User: How can a small helical binder grip a protein surface where nonpolar side chains lie among charged ones, covering the former while leaving the latter with water or a partner? The target is a TetR/AcrR family transcriptional regulator from Atopobiaceae, and the binder has 66 residues.

Target: MNRTIISAQALRLFQERGYENVTVQDICDACEITKPTFYRYVPSKEELVLEVYDDITIRLSQRLLAVAGSGNYWEQLVTCFDTLYQESSKLGAGLFSQAMIANLQEDRHTFDMRPYLTEVAVDIIRRAQEAGQVRNLAPAERLYEAASHMFSGYELLWCIRRGATSWREDLLASLEAIFEVPEEWRVR

Starting binder: MTEKERKEMKKIFKKIEKLLEKFLEENPGEAENVIDYLEDIVKEYLETGDSSDVKFFLKLLESIFE

Advisor: It needs to match both shape and polarity. Every structure and outcome here is computed, so none reflects measured binding.

User: The starting binder has no reliable placement on the target, so its Asp40, in helix 2, has no defined partner. What does Asp40 to Arg do to the interaction?

Advisor: It is predicted to tighten it greatly, and this variant becomes the running best. The binder now docks, with Arg40 hydrogen bonding to the backbone of Gly69 in a target loop. Arginine's reach and hydrogen bond donors, which aspartate lacks, probably help fix the position.

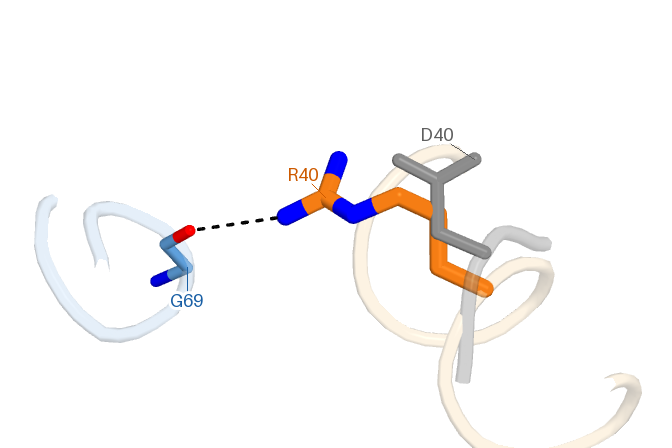
Asp40 to Arg near target Gly69, with the old side chain gray, the new one orange and target residues blue. The close-ups each come from a single predicted structure, whose polar contacts are dashed; the discussion ignores those that don't recur across predictions.

User: Next come Arg40 to Glu and Ile64 to Met. Arg40 bonds to target Gly69, while Ile64, in helix 3, rests against target Ser61, Gln62 and Leu65. Does the pair raise, lower or preserve binding?

Advisor: It lowers predicted binding sharply, leaving no dependable docking. Glutamate cannot donate arginine's hydrogen bond, and flexible methionine may fit less snugly, but either mutation could be responsible.

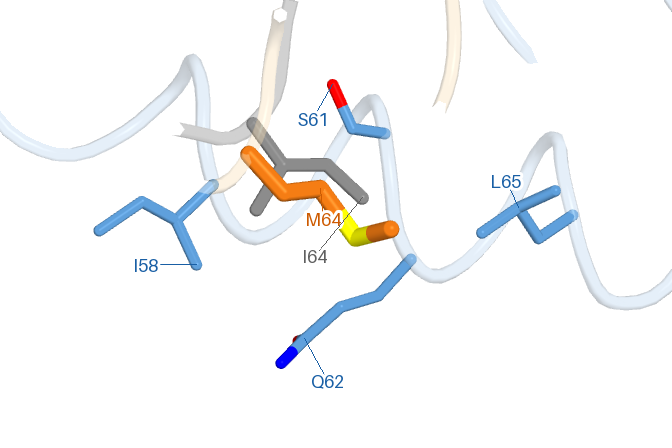
Ile64 to Met beside target Ile58, Ser61, Gln62 and Leu65.

User: Binder Val34, in helix 2, touches target Leu65. Might Val34 to Leu be expected to bind more poorly?

Advisor: Yes, much poorer binding is expected. Leu34 still touches Leu65, so the contacts don't explain the drop. Perhaps the longer side chain crowds its neighbors.

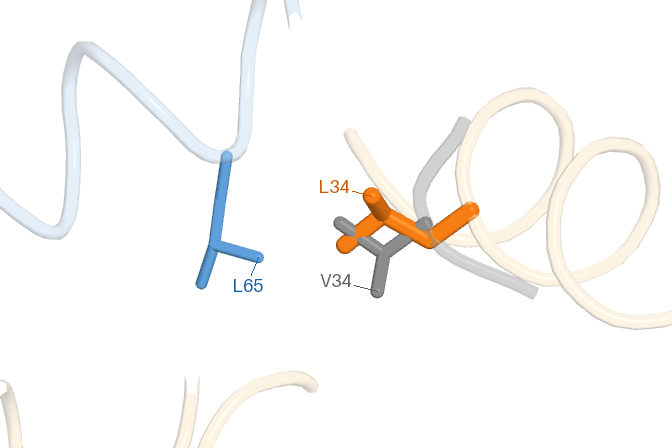
Val34 to Leu beside target Leu65.

User: In helix 2, Glu30 grazes target Ala66, and Tyr37 lies against target Ala68 and Gly69. Do Glu30 to Gly and Tyr37 to Phe together make the binder stick better?

Advisor: No, predicted binding is far worse, and the placement becomes uncertain. Glycine may weaken the helix, and phenylalanine lacks tyrosine's hydroxyl, but this variant cannot separate those effects.

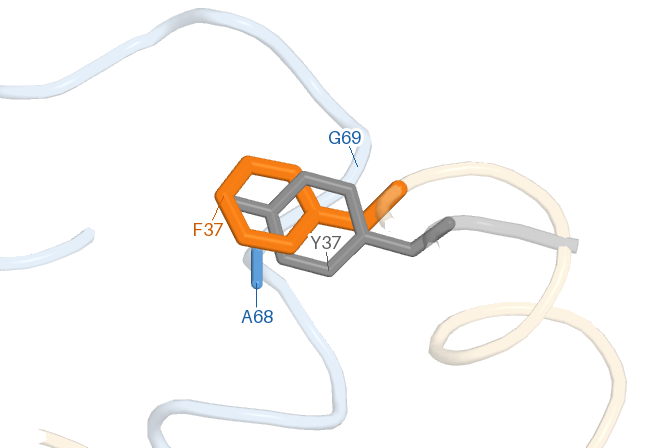
Tyr37 to Phe beside target Ala68 and Gly69.

User: Asn27, in a binder loop, just brushes target Gln62. True or false: Asn27 to Tyr would outperform the running best.

Advisor: False, it is predicted to underperform badly, with no settled position on the target. So light a contact explains little, though asparagine may support a loop shape that tyrosine disfavors.

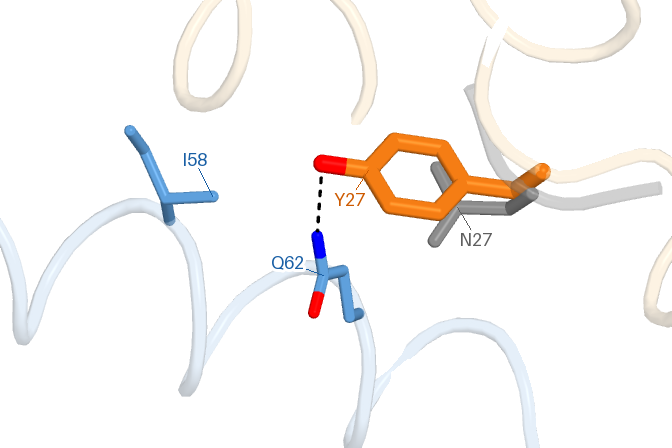
Asn27 to Tyr near target Ile58 and Gln62.

User: What does Glu30 to Ile do on its own, given the glutamate's light contact with target Ala66?

Advisor: The modelled interaction loosens greatly, and the docking is no longer reliable. This position may need a polar side chain, even beside a nonpolar alanine.

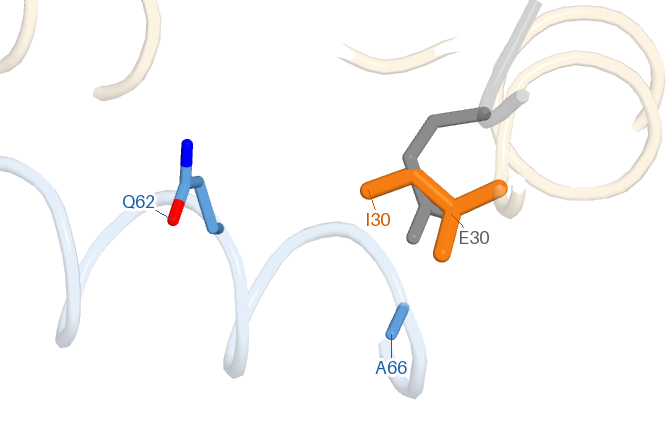
Glu30 to Ile near target Gln62 and Ala66.

User: Back at Arg40, which bonds to the target's Gly69 backbone, does Arg40 to Met raise, lower or preserve binding?

Advisor: It lowers it steeply in the prediction, and no clear placement remains. Methionine is long but offers no hydrogen bond donor. Aspartate and glutamate offer none either, which suggests that arginine's charged, donating tip matters beyond its length.

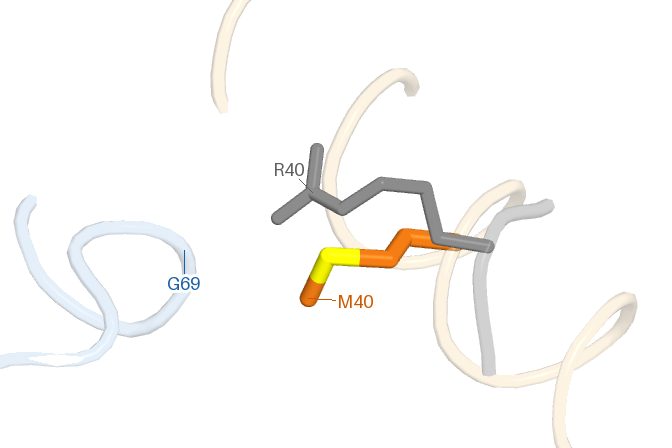
Arg40 to Met near target Gly69.

User: Ser63, in helix 3, makes backbone hydrogen bonds with target Ser61 and Arg114, also bonds to Ser61 through its side chain, and touches target Tyr116 and Leu117. Might Ser63 to Val bind more poorly?

Advisor: Yes, far poorer binding is expected, without a trustworthy docking. Valine has no hydroxyl, and its branched bulk probably obstructs the close approach that backbone bonds require.

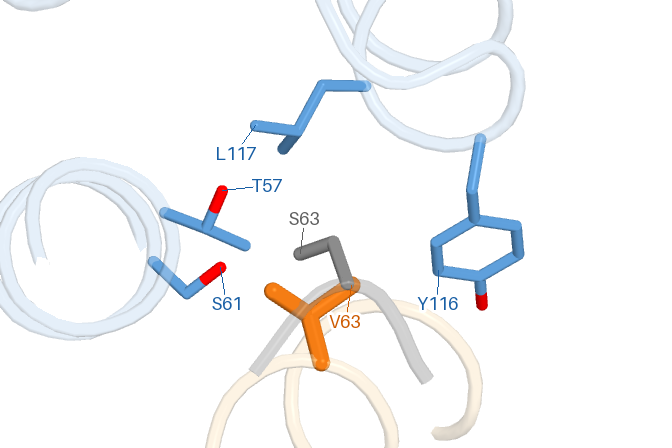
Ser63 to Val among target Thr57, Ser61, Tyr116 and Leu117.

User: Binder Leu61, in helix 3, sits against target Leu65. Does Leu61 to Ile improve the grip?

Advisor: No, it makes predicted binding much worse. Ile61 keeps the Leu65 contact, so the cause is unclear. Branching nearer the backbone may suit this helix or its packing less well.

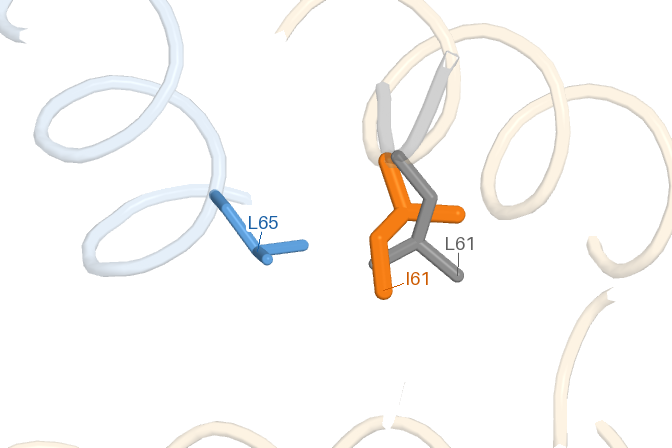
Leu61 to Ile beside target Leu65.

User: Asn33, in helix 2, skims target Ala66, and Asp53, in helix 3, forms a salt bridge with target Arg127. True or false: Asn33 to Leu with Asp53 to Glu would beat the running best.

Advisor: False, the pair is predicted to underperform. Both contacts persist, but binder Ser63 loses its backbone hydrogen bond to target Arg114. The longer acid might shift helix 3, although the leucine could equally be the cause.

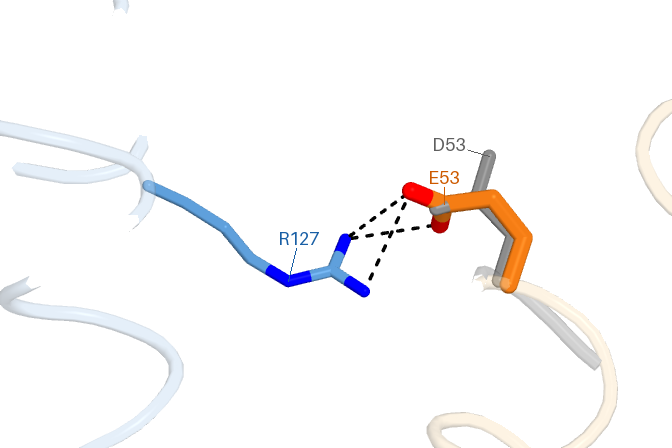
Asp53 to Glu beside target Arg127.

User: Phe65, at the end of helix 3, has only a glancing contact with target Arg114. What does Phe65 to Tyr do?

Advisor: It tightens the predicted interaction, and this variant becomes the running best, keeping Arg40. Tyr65 still only grazes Arg114, so no new contact accounts for the gain. A hydroxyl may simply suit a partly exposed position.

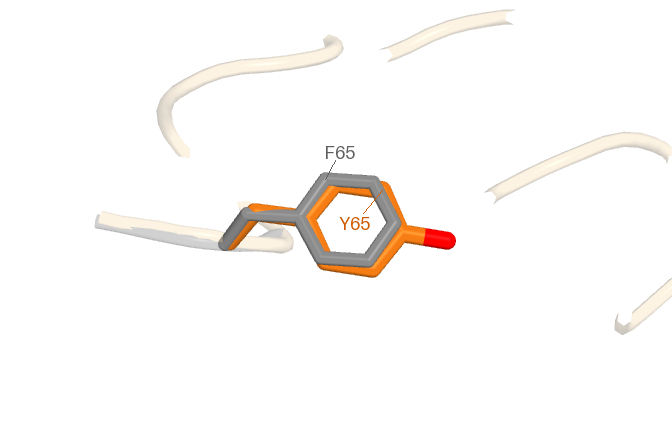
Phe65 to Tyr, with no target residue close enough to be drawn.

User: Phe23, in helix 1, leans on target Gln62 and Leu65, while Lys59, in helix 3, brushes target Tyr116, Glu119 and Val120. Do Phe23 to Glu and Lys59 to Trp raise, lower or preserve binding?

Advisor: Together they lower predicted binding severely, and the binder has no definite placement. One puts a charge against a leucine, and the other removes a positive charge near the target's acids. Either could do the damage.

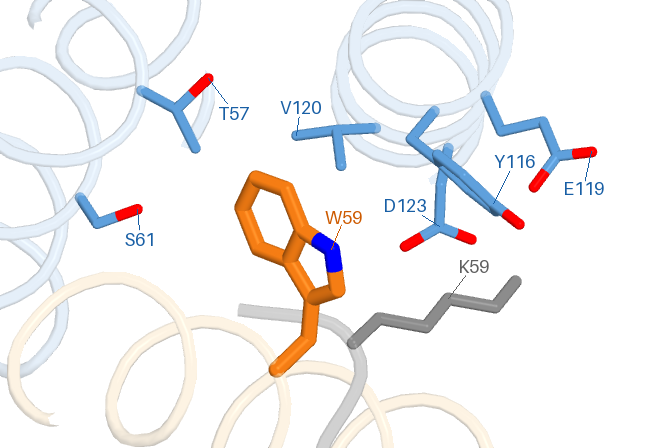
Lys59 to Trp near target Tyr116, Glu119, Val120 and Asp123.

User: Leu60, in helix 3, nestles among target Leu64, Leu65 and Val120. Might Leu60 to Phe bind more poorly?

Advisor: Yes, it is expected to bind far more poorly, with no reliable docking. The surroundings are nonpolar, but a wide, rigid ring probably cannot fit where leucine does.

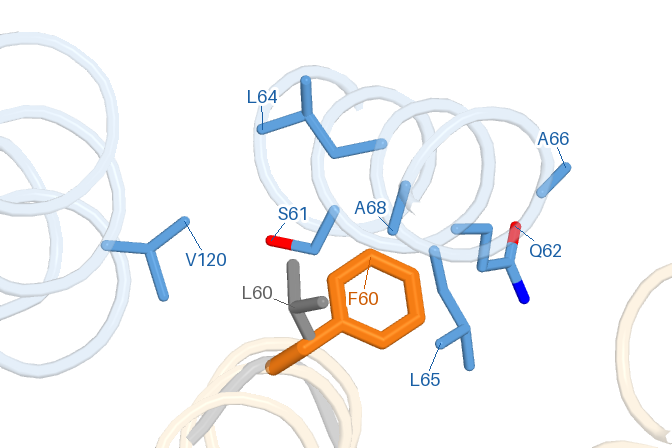
Leu60 to Phe, with the variant laid onto the earlier design's pose, near target Leu64, Leu65 and Val120.

User: Phe56, also in helix 3, covers target Val120, Asp123, Ile124 and Arg127. Does Phe56 to His make the binder stick better?

Advisor: No, computed binding is much worse, and the placement turns doubtful. Histidine's smaller, polar ring is likely a poor cover for the valine and isoleucine.

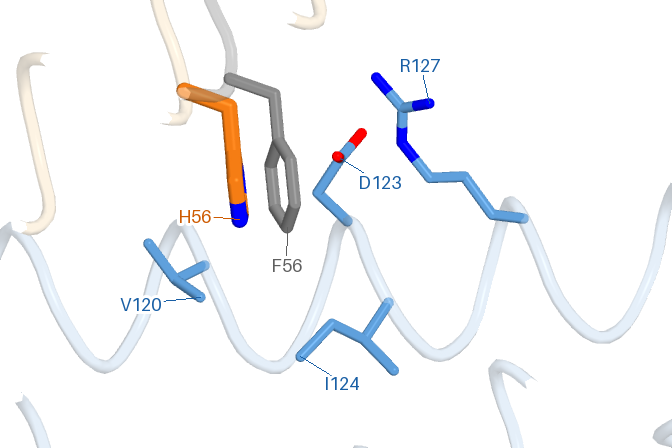
Phe56 to His beside target Val120, Asp123, Ile124 and Arg127.

User: The binder's terminal Glu66 lies against target Tyr116. True or false: Glu66 to Leu would outperform the running best.

Advisor: False, the two are predicted to roughly tie, so Glu66 stays. Leu66 also rests on Tyr116, suggesting that this contact does not depend on charge.

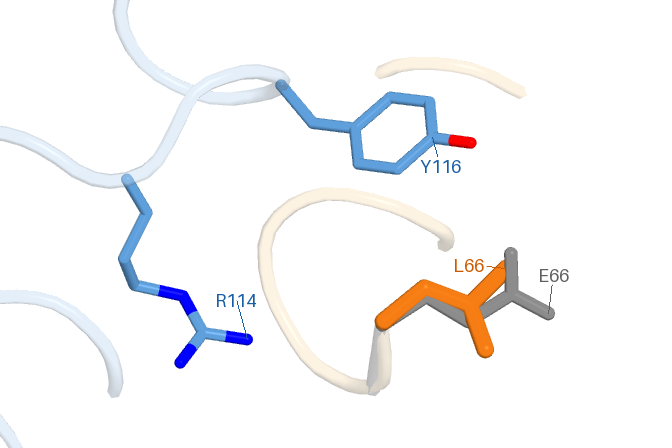
Glu66 to Leu near target Arg114 and Tyr116.

User: In the running best, Glu30 now sits against target Ala66, and Ser52, in helix 3, skims target Arg127. What does combining Glu30 to Ile with Ser52 to Gly do?

Advisor: It loosens the predicted interaction greatly. Ile30 keeps the Ala66 contact, and Gly52 gains a backbone hydrogen bond to Arg127. However, binder Leu61 loses target Leu65, and binder Ser63 loses its backbone bonds to target Ser61 and Arg114. Helix 3 may have shifted, though Ile30 was already unfavorable alone, so glycine need not be the cause.

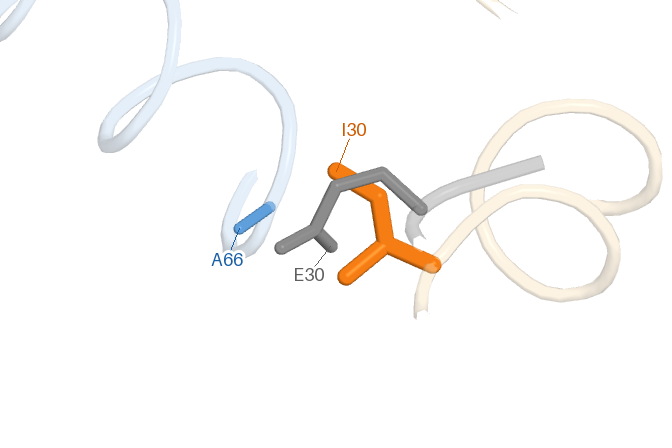
Glu30 to Ile beside target Ala66.

User: Glu30 contacts target Ala66, and Asn33 grazes it. Do Glu30 to Asp and Asn33 to Lys raise, lower or preserve binding?

Advisor: They raise predicted binding, and both are carried into the running best. Their contacts with Ala66 are unchanged, so these don't explain the gain. Sitting about a helical turn apart, the opposite charges might steady helix 2, but neither mutation can be credited alone.

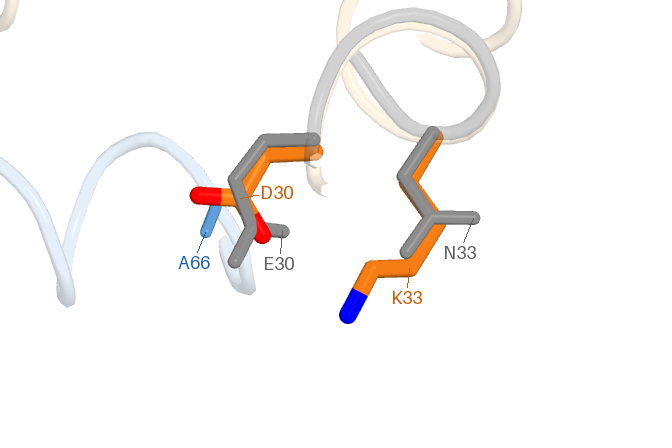
Glu30 to Asp and Asn33 to Lys near target Ala66.

User: Binder Lys59 now forms a salt bridge with target Asp123. Might Lys59 to Arg bind more poorly?

Advisor: No, binding should be similar in the prediction, and Lys59 stays. Arg59 keeps that bridge and also touches and pairs with target Glu119. Extra salt bridges may add little where water competes for the charges.

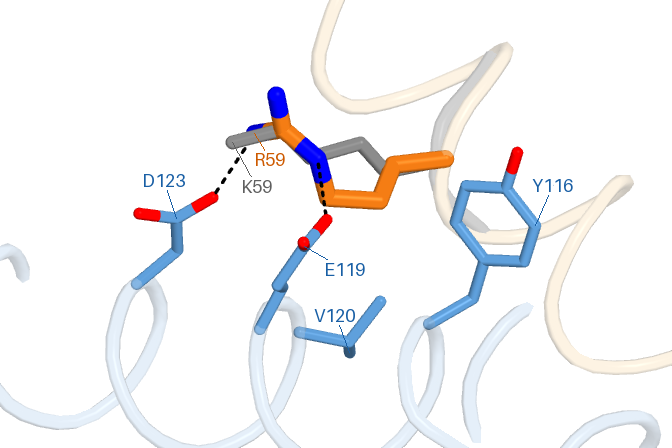
Lys59 to Arg near target Tyr116, Glu119, Val120 and Asp123.

User: Which design is best overall, and what does this target want from a binder?

Advisor: The best carries Asp40 to Arg, Phe65 to Tyr, Glu30 to Asp and Asn33 to Lys. It is predicted to bind far better than the start, with a confidently modelled interface.

Final binder: MTEKERKEMKKIFKKIEKLLEKFLEENPGDAEKVIDYLERIVKEYLETGDSSDVKFFLKLLESIYE

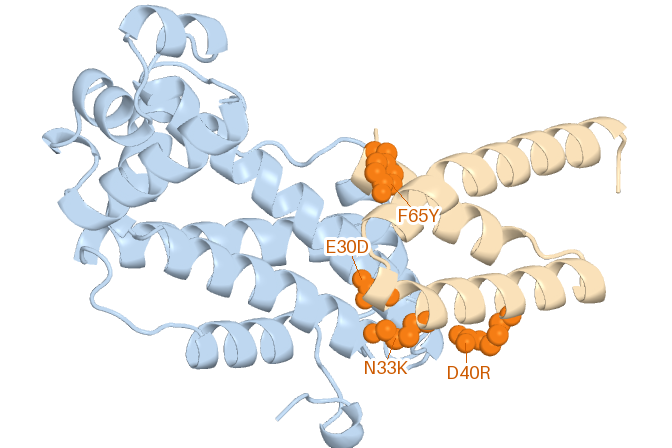
The whole final complex, with the target pale blue, the binder pale orange and side chains that differ from the start as orange spheres.

The predictions favor a closely fitted nonpolar center. Binder Phe23, Val34, Phe57, Leu60, Leu61 and Ile64 surround target Leu65, while binder Phe56 covers target Val120 and Ile124, and binder Tyr37 lies over target Ala68 and Gly69.

Around that center, they favor polar anchors: binder Arg40 for the target's Gly69 backbone, small Ser63 for target Ser61 and Arg114, Asp53 for target Arg127, and lysine or arginine at binder position 59 for target Asp123. At the binder's edges, they prefer Tyr65 and the Asp30 and Lys33 pair, while position 66 accepts glutamate or leucine.

They disfavor enlarging or reshaping the central side chains, even conservatively, as well as histidine at binder position 56, tyrosine at 27, isoleucine at 30, and giving up the hydrogen bond donors of Arg40 or Ser63.